# DUF596 domain-containing protein: how an antibody Fv reads its helical face and strand edge

## The surface under the binder

The antibody Fv covers a patch of the DUF596 domain-containing protein from Pseudomonas where two helices, a strand edge and an acidic loop come together. The heavy-chain lies over the helices and the loop, and the light-chain sits along the strands. The structures and binding effects described here were all computed; none was measured in a laboratory.

Target sequence: MNTINDDLYNLILESAYGFDTGSLWLSILNEFPDESLDNRKEIFLDVMSRLLKEGKARLALQVYLEGSTDDQINQFRDAWPQWDDIDEDTFWVRKDGVACTPGGLVWVYENGAEVWT

Starting design, heavy-chain then light-chain: VH: DVQLQESGPSLVKPSQTLSLTCSVTGDTKRIFFWSWIRKFPGNRLEYMGFVRSKRYTIYNPSLKSRISITRDTSKNQYYLDLNSVTTEDTATYYCANGHLDYWGQGTLVTVSA VL: DIVLTQSPATLSVTPGNSVSLSCRASQSVNKALHWYQQKSHESPRLLIKYASILESGIPSRFSGSGSGTDFTLSINSVETEDFGMYFCQQAQSFPYTFGGGTKLEIK

The predicted pose of the binder on its target:
């Protein structure tokens, strides 16, 4: 699968910056309407990897996640729910309404602000 | 390139339900959160809540059992229902996106007998 | 809820002079503090996000500073189109809250 170009990456950021992982997922769904869910998953993980590597975001669950970018991305890959268990609009929200991601986005702004979602 | 417009009644009687519609035009492909904010007489602003998806809504606790925010994606419309209104609900109501950088023009709703 | 206290409530200024508007939070909002302008019969307009980041299309005479509980919006060389209401808003903790506003008026 081709990596997304910089223009599309920036459009995804424009819509998702400051919001949770569910918003990032919706941005991927909207920009790639003809892709399979499995391919959209890999695009989501690639975008998240790029955000971490560029220092635009970090991941945290009460505290910042440890390990390399690849280690953190693999936590999402390993914990990814079965497609039948989730509504794509609610991404990683279980039937009881509880979000269950391995970590949430913490957005890093040019002035050094870190915004926990 | 995104335009929002509130519509609904300008006068509502106490104990009734206030119902407003936000109609959205333009490129909404990348806007996922739709908010309602109100401005009381005296310039006090209150964030009421938002809807992101069919089942993902968050409401200000001050409004909790009285408020419902819903969407109709086929019409590109978002709705506010506020139950059991009193004169204290008199305000200008705005819809906006999640970043609060696109706002409707606002609609004044007066609650009086 | 986090209370935002804006001061002064009204600020009279002659065009060309510079002003500063204050916003104080009841508890730390880190840098999650935004500034809006609202002129008569208009919707709020985002000026500054995250304490000090200027929104695209906003004149550079506007700037923001602060972190934690104390924040300032500065306008260098006020122009006639700058008169109106200014609100701060915190996005650190839900529900998001707004300050009571500062009215900037011609002296």
């Amino acid at each position: 699968m081709n990596t997304i170009n910089d223009d599309l990456y920036n459009l995804i950021l424009e819509s998702a910056y400051g919001f949770d992982t569910g918003s990032l997922w919706l941005s991927i769904l909207n920009e790639f309407p003809d892709e399979s869910l499995d391919n959209r998953k890999e695009i989501f993980l690639d975008v998240m990897s790029r955000l971490l590597k560029e220092g635009k975001a970090r991941l945290a669950l009460q505290v910042y996640l440890e390990g390399s970018t690849d280690d953190q991305i693999n936590q999402f890959r390993d914990a990814w729910p079965q497609w039948d268990d989730i509504d794509e609009d609610t991404f990683w929200v279980r039937k009881d309404g509880v979000a269950c991601t391995p970590g949430g986005l913490v957005w890093v702004y040019e002035n050094g602000a870190e915004v926990w979602t | 390139d995104v335009q929002l417009q509130e519509s609904g009644p300008s006068l509502v009687k106490p104990s009734q339900t206030l119902s407003l519609t936000c109609s959205v035009t333009g490129d909404t492909k990348r806007i996922f959160f739709w908010s309602w904010i109100r401005k009381f007489p005296g310039n006090r602003l209150e964030y009421m809540g938002f809807v992101r998806s069919k089942r993902y809504t968050i409401y200000n606790p001050s409004l909790k059992s009285r408020i419902s925010i819903t969407r109709d994606t086929s019409k590109n419309q978002y709705y506010l229902d506020l139950n059991s209104v009193t004169t204290e609900d008199t305000a200008t109501y705005y819809c906006a996106n999640g970043h609060l950088d696109y706002w409707g023009q606002g609609t004044l709703v007066t609650v009086s007998a | 809820d986090i209370v935002l206290t804006q001061s002064p409530a009204t600020l009279s200024v002659t065009p060309g002079n510079s002003v500063s508007l204050s916003c104080r939070a009841s508890q730390s909002v880190n840098k999650a503090l935004h500034w809006y302008q609202q002129k008569s019969h208009e919707s709020p307009r985002l000026l500054i996000k995250y304490a000090s980041i200027l929104e695209s299309g906003i004149p550079s005479r506007f700037s923001g500073s602060g972190s934690g509980t104390d924040f300032t919006l500065s306008i260098n060389s006020v122009e006639t189109e700058d008169f109106g209401m200014y609100f701060c808003q915190q996005a650190q903790s839900f529900p998001y809250t707004f300050g009571g506003g500062t009215k900037l008026e011609i002296k």

Residues are numbered sequentially along each chain as shown. In the starting design, heavy-chain Lys29 and Arg30 paired with target Glu31, Phe32 lay against the helices, and Arg52 paired with target Asp20. Light-chain Tyr50 and Ile53 covered target Tyr109 to Asn111. Each mutant below was built on the current lead, at first this design. A mutant predicted to improve on it became the new lead, with all its swaps kept.

## Strand edge and helix contacts

One mutant combined heavy-chain S53H/H99L with light-chain K31G/I53Y. It was predicted to bind far more weakly, so the current lead stayed. His99, in CDR-H3, had hydrogen-bonded to the backbone of target Tyr17 and packed against Phe19. Ser53 touched target Asp89, while light-chain Lys31 and Ile53 lay along the strand edge. The model found no reliable placement for the new side chains. Leucine cannot replace histidine's hydrogen bond, which may be part of the loss.

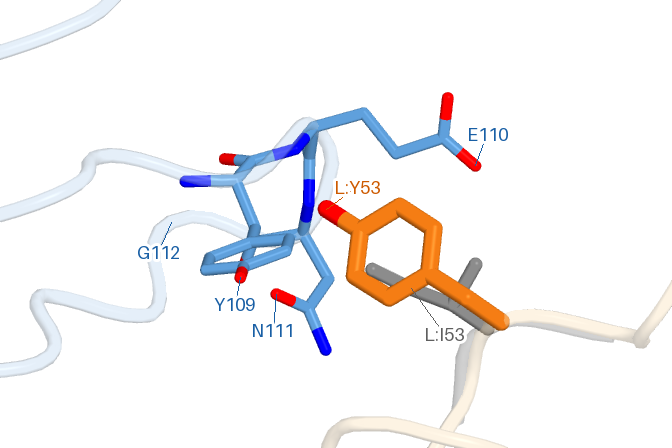
Close-up of light-chain I53Y, laid onto the earlier design's pose, with the old side chain gray, the new one orange and target Tyr109, Glu110, Asn111 and Gly112 blue. The close-ups each come from a single predicted structure, whose polar contacts are dashed; a bond that most other predictions lack is treated as absent in the text.

Heavy-chain K29W/R30Y came together with light-chain K31F/I53K. Predicted affinity fell sharply, and none of these swaps was kept. Lys29 and Arg30, neighbors in CDR-H1, had both formed salt bridges with target Glu31, and Arg30 also packed on Leu11 and Ser15. The new contacts could not be modelled with confidence. A likely factor is that tryptophan and tyrosine carry no positive charge to offer Glu31.

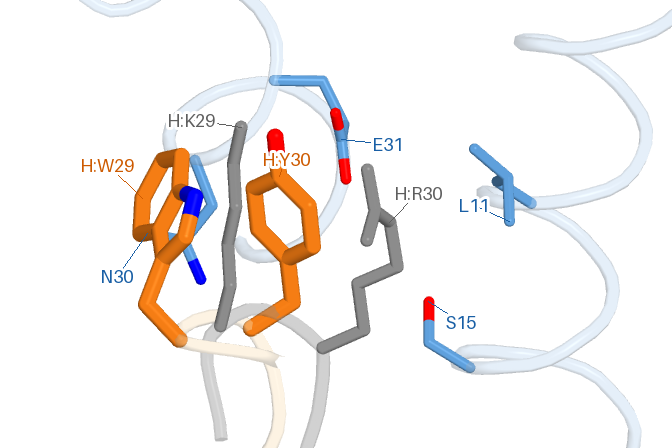
Close-up of heavy-chain K29W/R30Y, laid onto the earlier design's pose, near target Leu11, Ser15, Asn30 and Glu31.

The next mutant carried heavy-chain F32W/F33P and light-chain Y50W/I53P. It was predicted to destabilize the complex severely, leaving the current lead in place. Phe32 had nestled among target Ser15, Leu26, Ser27 and Asn30, and Phe33 had stacked its bulk on Phe19. Tyr50 had bonded to and packed on target Tyr109. No dependable arrangement emerged for the replacements. Proline at 33 lacks the aromatic ring that met Phe19, one plausible cost among four changes.

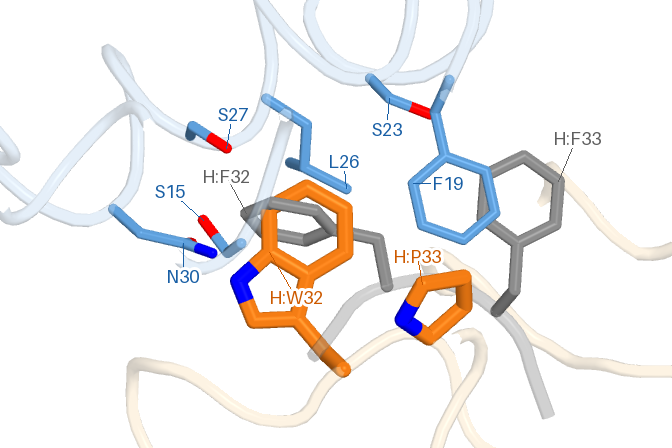
Close-up of heavy-chain F32W/F33P near target Ser15, Phe19, Ser23, Leu26, Ser27 and Asn30.

Heavy-chain S53D was paired with light-chain K31T. This mutant was expected to reduce affinity by a large margin, and both swaps were set aside. Ser53, in CDR-H2, had rested against target Asp89; Lys31, in CDR-L1, had bonded to the backbone of target Asn111 and packed on Ala113. The model gave no trustworthy new contacts. Aspartate would bring a second negative charge close to Asp89, so repulsion may have contributed.

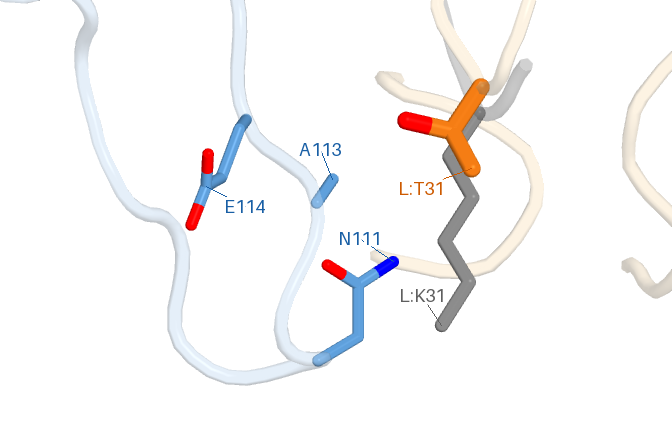
Close-up of light-chain K31T near target Asn111, Ala113 and Glu114.

## Heavy-chain loops over the helices

In a mutant with heavy-chain K29V/R30Y/S53N/H99F, predicted affinity dropped steeply, and the current lead was unchanged. The swaps touched three loops: the Glu31 salt bridges of CDR-H1, the Asp89 contact of Ser53, and the hydrogen bond from His99 to the Tyr17 backbone. Where the new side chains would sit remained unclear. Losing both positive charges near target Glu31 probably hurt, though the other two swaps cannot be excluded.

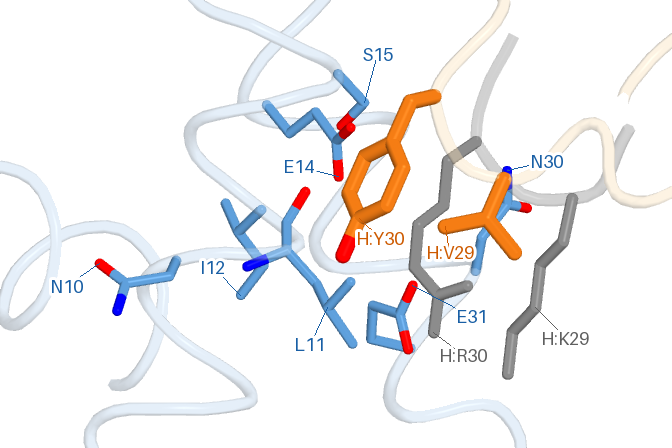
Close-up of heavy-chain K29V/R30Y, laid onto the earlier design's pose, near target Asn10, Leu11, Ile12, Glu14, Ser15, Asn30 and Glu31.

Heavy-chain F32W/F33I/R55F/G98R made up another mutant. It was predicted to bind more weakly, a plain rather than large drop, and was not carried forward. Phe32 and Phe33 had packed on the helices and on target Phe19, Arg55 had paired with target Asp87, and Gly98 had only brushed Phe19. The predicted positions of the replacements were too uncertain to read. Tryptophan may simply be too large for the space Phe32 filled.

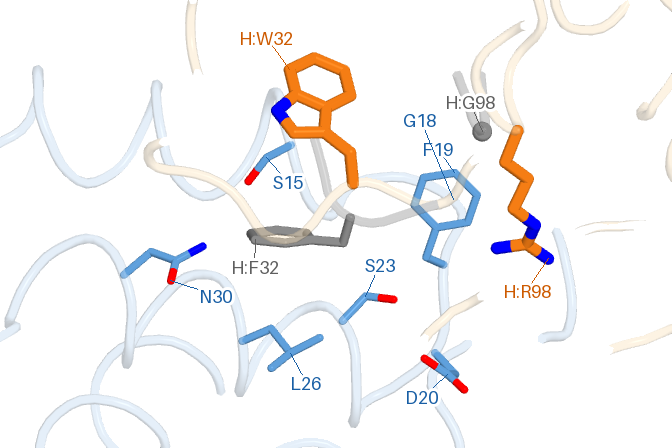
Close-up of heavy-chain F32W/G98R, laid onto the earlier design's pose, near target Ser15, Gly18, Phe19, Asp20, Ser23, Leu26 and Asn30.

Heavy-chain H99S was combined with light-chain Y50K. Binding was predicted to weaken greatly, and the current lead held. His99 had contacted target Tyr17 and Phe19. Tyr50, in CDR-L2, had hydrogen-bonded to target Tyr109, packed on Tyr109 and Val115, and used its backbone to bond Asn111. The mutant's contacts could not be resolved. Lysine has no aromatic ring to lay on Tyr109 and Val115, which may explain some of the loss.

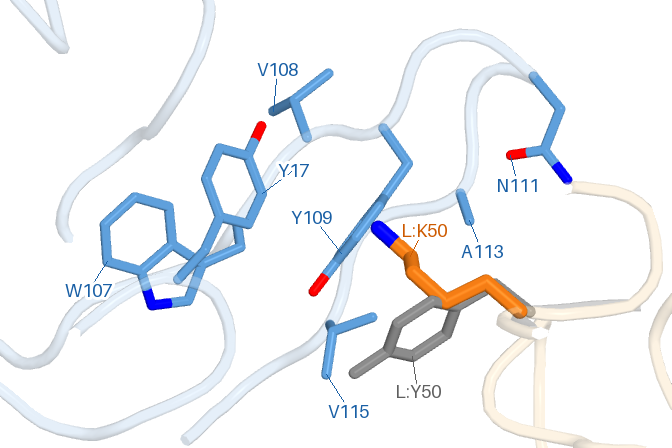
Close-up of light-chain Y50K, laid onto the earlier design's pose, near target Tyr17, Trp107, Val108, Tyr109, Asn111, Ala113 and Val115.

The heavy-chain mutant F33Y/R52N/R55Q/Y56W was predicted to destabilize the complex strongly, and its swaps were discarded. Arg52, in CDR-H2, had formed a salt bridge with target Asp20, bonded to Ser23 and packed on Gly22 and Leu26. Arg55 had paired with Asp87, and Tyr56 had made slight contact with Asp20. The replacements had no well-defined placement. Asparagine is shorter and uncharged, so it probably gave up the pairing with Asp20.

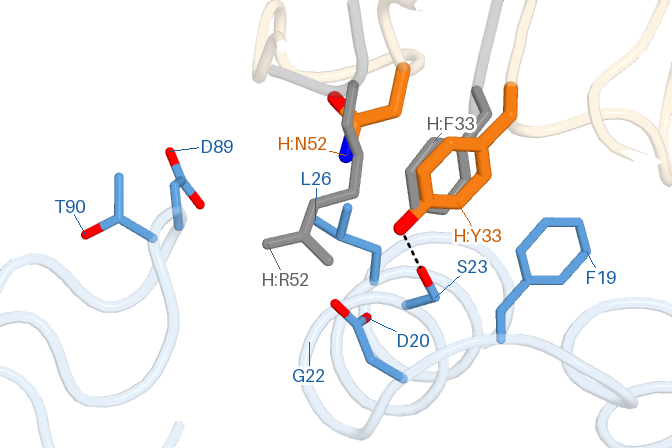
Close-up of heavy-chain F33Y/R52N near target Phe19, Asp20, Gly22, Ser23, Leu26, Asp89 and Thr90.

## CDR-H1 and its neighbors

Heavy-chain K29R/R30Y/F32L was joined by light-chain I53V. This mutant was expected to reduce affinity, plainly but not drastically, so the current lead remained. Here the new contacts could be read. Arg29 packed on target Leu11, Tyr30 on Leu11 and Glu14, and Leu32 on Ser15, Ala16, Ser23 and Leu26. Val53 kept Glu110 and Asn111 but lost Tyr109. Neither Arg29 nor Tyr30 paired with target Glu31, and those missing salt bridges are a reasonable explanation.

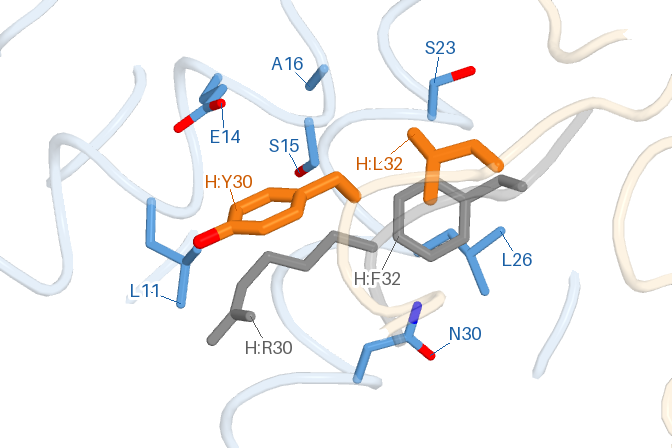
Close-up of heavy-chain R30Y/F32L near target Leu11, Glu14, Ser15, Ala16, Ser23, Leu26 and Asn30.

Heavy-chain F33L/K54R/G98A appeared with light-chain Y50R. Predicted affinity fell by a wide margin, and nothing was carried over. Phe33 had packed on target Phe19, Lys54 and Gly98 had made only marginal contacts, and Tyr50 had anchored the light-chain at Tyr109, Asn111 and Val115. No firm picture of the new contacts was available. Both Phe33 and Tyr50 lost their aromatic rings, a possible shared cause.

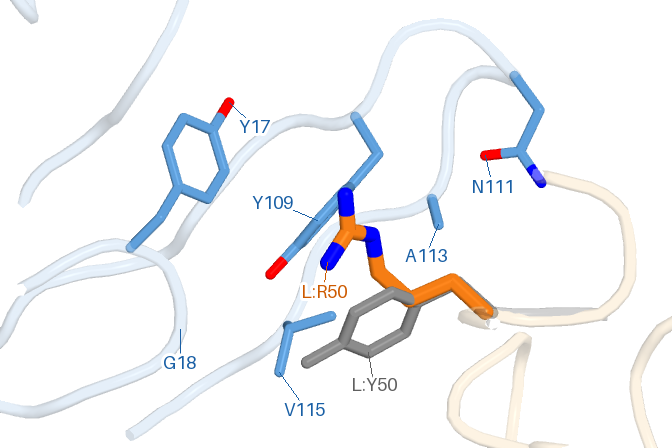
Close-up of light-chain Y50R, laid onto the earlier design's pose, near target Tyr17, Gly18, Tyr109, Asn111, Ala113 and Val115.

Heavy-chain F32L/H99K formed a two-swap mutant. It was predicted to bind more tightly and became the current lead. Leu32 kept target Ser15 and Leu26, gained Ser23, and let go of Ser27 and Asn30. Lys99 still packed on Phe19 but now bonded to the backbone of Glu14 instead of Tyr17. Arg52 gained a hydrogen bond to the Asp89 backbone, while Lys29 lost its contacts with Asn30. Lysine's positive charge may suit the surroundings of acidic Glu14, but the two swaps were not separated.

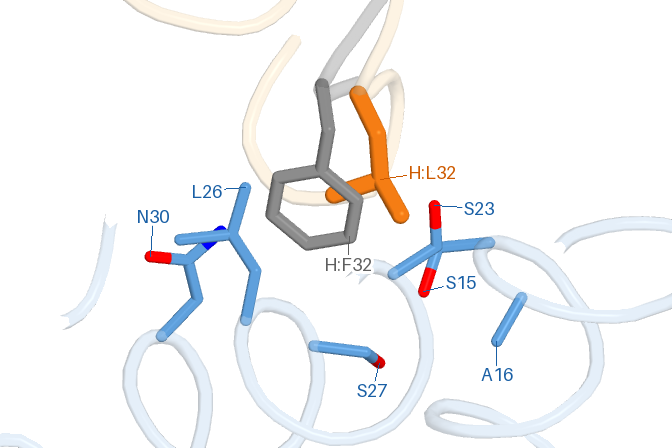
Close-up of heavy-chain F32L near target Ser15, Ala16, Ser23, Leu26, Ser27 and Asn30.

Heavy-chain T28S/F33H/R55S came with light-chain I53L. The mutant was predicted to strengthen binding and replaced the current lead. His33 still packed on target Phe19 and added a hydrogen bond to Ser23. Ser55 exchanged salt bridges with Asp87 and Asp89 for hydrogen bonds to Asp89 from both its backbone and side chain. Leu53 covered the same three residues as isoleucine, and position 28 touched nothing steadily. Histidine's mix of aromatic and polar character may have helped, though no swap was isolated.

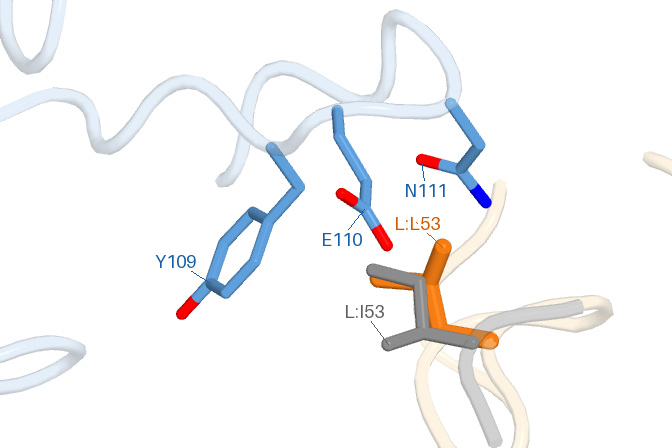
Close-up of light-chain I53L near target Tyr109, Glu110 and Asn111.

## CDR-H2, the acidic loop and the light-chain anchor

Next was heavy-chain K29L/R30F/R52T/S55T. It was predicted to bind far more weakly than the current lead, which stayed. Lys29 and Arg30 had paired with target Glu31, Arg52 with Asp20, and Ser55 had bonded to Asp89. The model offered no reliable new arrangement. Three positive charges disappeared from a surface that presents Glu31 and Asp20, a probable reason for the fall.

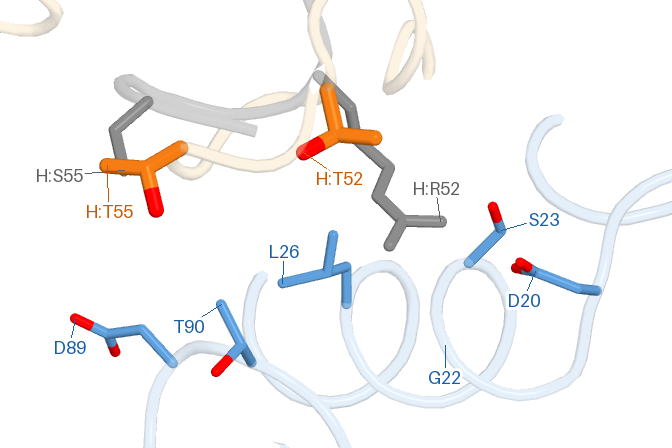
Close-up of heavy-chain R52T/S55T near target Asp20, Gly22, Ser23, Leu26, Asp89 and Thr90.

A mutant with heavy-chain R30M/H33N/S53E and light-chain L53F was expected to reduce affinity greatly, and its swaps went no further. Arg30 had paired with target Glu31, His33 had packed on Phe19 and bonded to Ser23, and Ser53 had bonded to Asp89. Light-chain Leu53 had covered Tyr109 to Asn111. The new contacts stayed undefined. Glutamate at 53 would put like charges together near Asp89, a likely but unproven contributor.

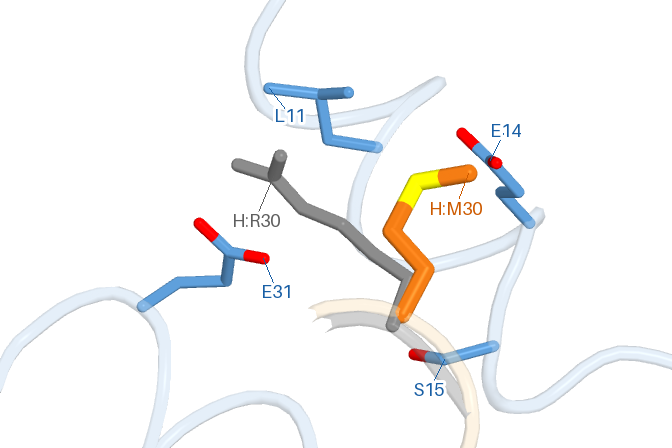
Close-up of heavy-chain R30M, laid onto the earlier design's pose, near target Leu11, Glu14, Ser15 and Glu31.

Heavy-chain R52K/Y56L was combined with light-chain Y50G/S52P. The complex was predicted to be strongly destabilized, and the current lead was retained. Arg52 had held target Asp20, Ser23 and the Asp89 backbone; Tyr56 had packed on Asp89 and Thr90. Light-chain Tyr50 and Ser52 had both bonded to the 109 to 111 stretch. No clear placement followed the swaps. Glycine has no side chain to replace Tyr50's contacts, which could account for part of the drop.

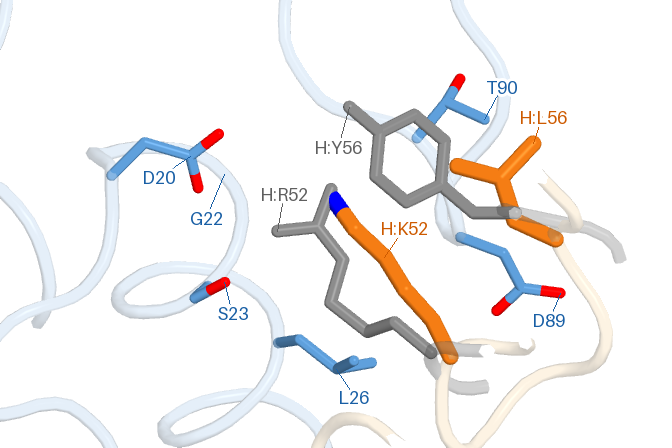
Close-up of heavy-chain R52K/Y56L near target Asp20, Gly22, Ser23, Leu26, Asp89 and Thr90.

Heavy-chain R30I/H33T/G98W was tested with light-chain Y50M. Predicted affinity again fell heavily, leaving the current lead as it was. The swaps replaced Arg30 at target Glu31, His33 at Phe19 and Ser23, Gly98 beside Phe19, and Tyr50 at Tyr109, Asn111 and Val115. Their new contacts could not be assigned. Isoleucine cannot supply the charge that met Glu31, but four simultaneous changes leave the main cause open.

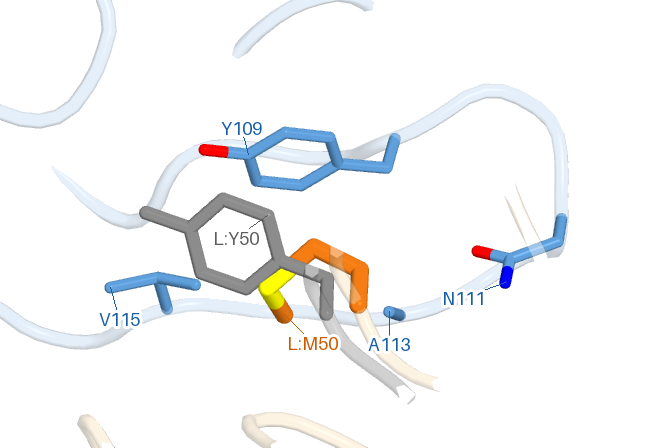
Close-up of light-chain Y50M near target Tyr109, Asn111, Ala113 and Val115.

## CDR-L1 against the strands

Heavy-chain L100F was joined by light-chain K31L/A32L/A51T. This mutant was predicted to stabilize the complex and became the current lead. Leu31 kept its packing on target Ala113 but gave up Lys31's hydrogen bond to the Asn111 backbone. Leu32 newly packed on Val115, and Tyr50 gained contact with Ala113. Heavy-chain Tyr56 lost Thr90. Positions 100 and 51 made no steady target contact before or after. The extra nonpolar surface beside Ala113 and Val115 may outweigh the lost hydrogen bond.

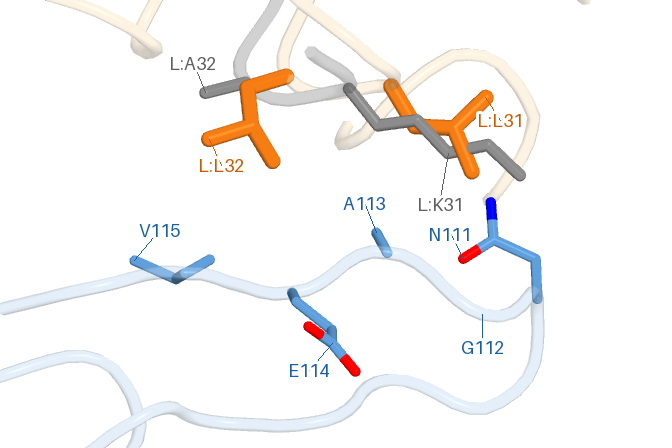
Close-up of light-chain K31L/A32L near target Asn111, Gly112, Ala113, Glu114 and Val115.

## The assembled interface

The overall best design is this L100F and K31L/A32L/A51T mutant, which also carries the swaps kept earlier. It is predicted to bind far more tightly than the starting design.

Best design, heavy-chain then light-chain: VH: DVQLQESGPSLVKPSQTLSLTCSVTGDSKRILHWSWIRKFPGNRLEYMGFVRSKSYTIYNPSLKSRISITRDTSKNQYYLDLNSVTTEDTATYYCANGKFDYWGQGTLVTVSA VL: DIVLTQSPATLSVTPGNSVSLSCRASQSVNLLLHWYQQKSHESPRLLIKYTSLLESGIPSRFSGSGSGTDFTLSINSVETEDFGMYFCQQAQSFPYTFGGGTKLEIK

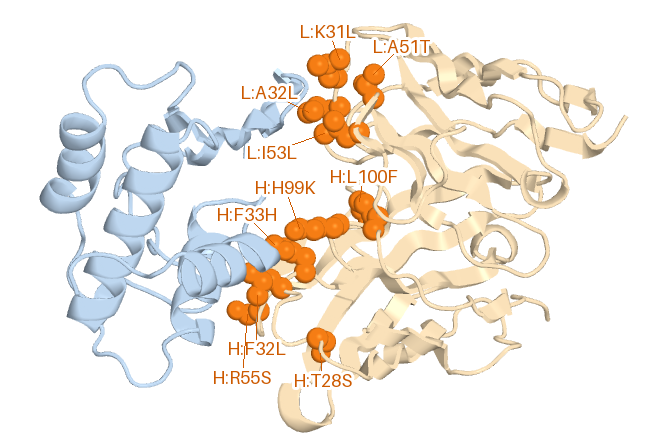
The whole final complex, with the target pale blue, the binder pale orange and the side chains that differ from the start shown as orange spheres.

## What this target wants from a binder

The predictions favor positive charge over the acidic helical face. Heavy-chain Lys29 and Arg30 met target Glu31, and Arg52 met Asp20; every mutant that replaced any of them fared worse. Charge alone may not suffice, since K29R and R52K also sat in losing mutants. Because these swaps always had company, their individual costs are unknown.

Between the helices, heavy-chain position 32 favored leucine over tryptophan, although F32L also appeared in one losing mutant. Position 33 did best with histidine, which combines a ring for target Phe19 with a polar bond to Ser23. Lysine suited position 99, where leucine, phenylalanine and serine all came with losses. Gly98 is best left small.

Near target Asp89, serine at heavy-chain positions 53 and 55 provided compact hydrogen-bonding contacts. Acidic side chains at 53 look especially risky.

On the light-chain, Tyr50 is the position to preserve: tryptophan, lysine, arginine, glycine and methionine all appeared in mutants predicted to be much weaker. Leucines at 31, 32 and 53 offer nonpolar cover for the strand edge, while proline at 52 or 53 is best avoided. These are leanings drawn from grouped swaps, and single-swap mutants would be needed to separate them.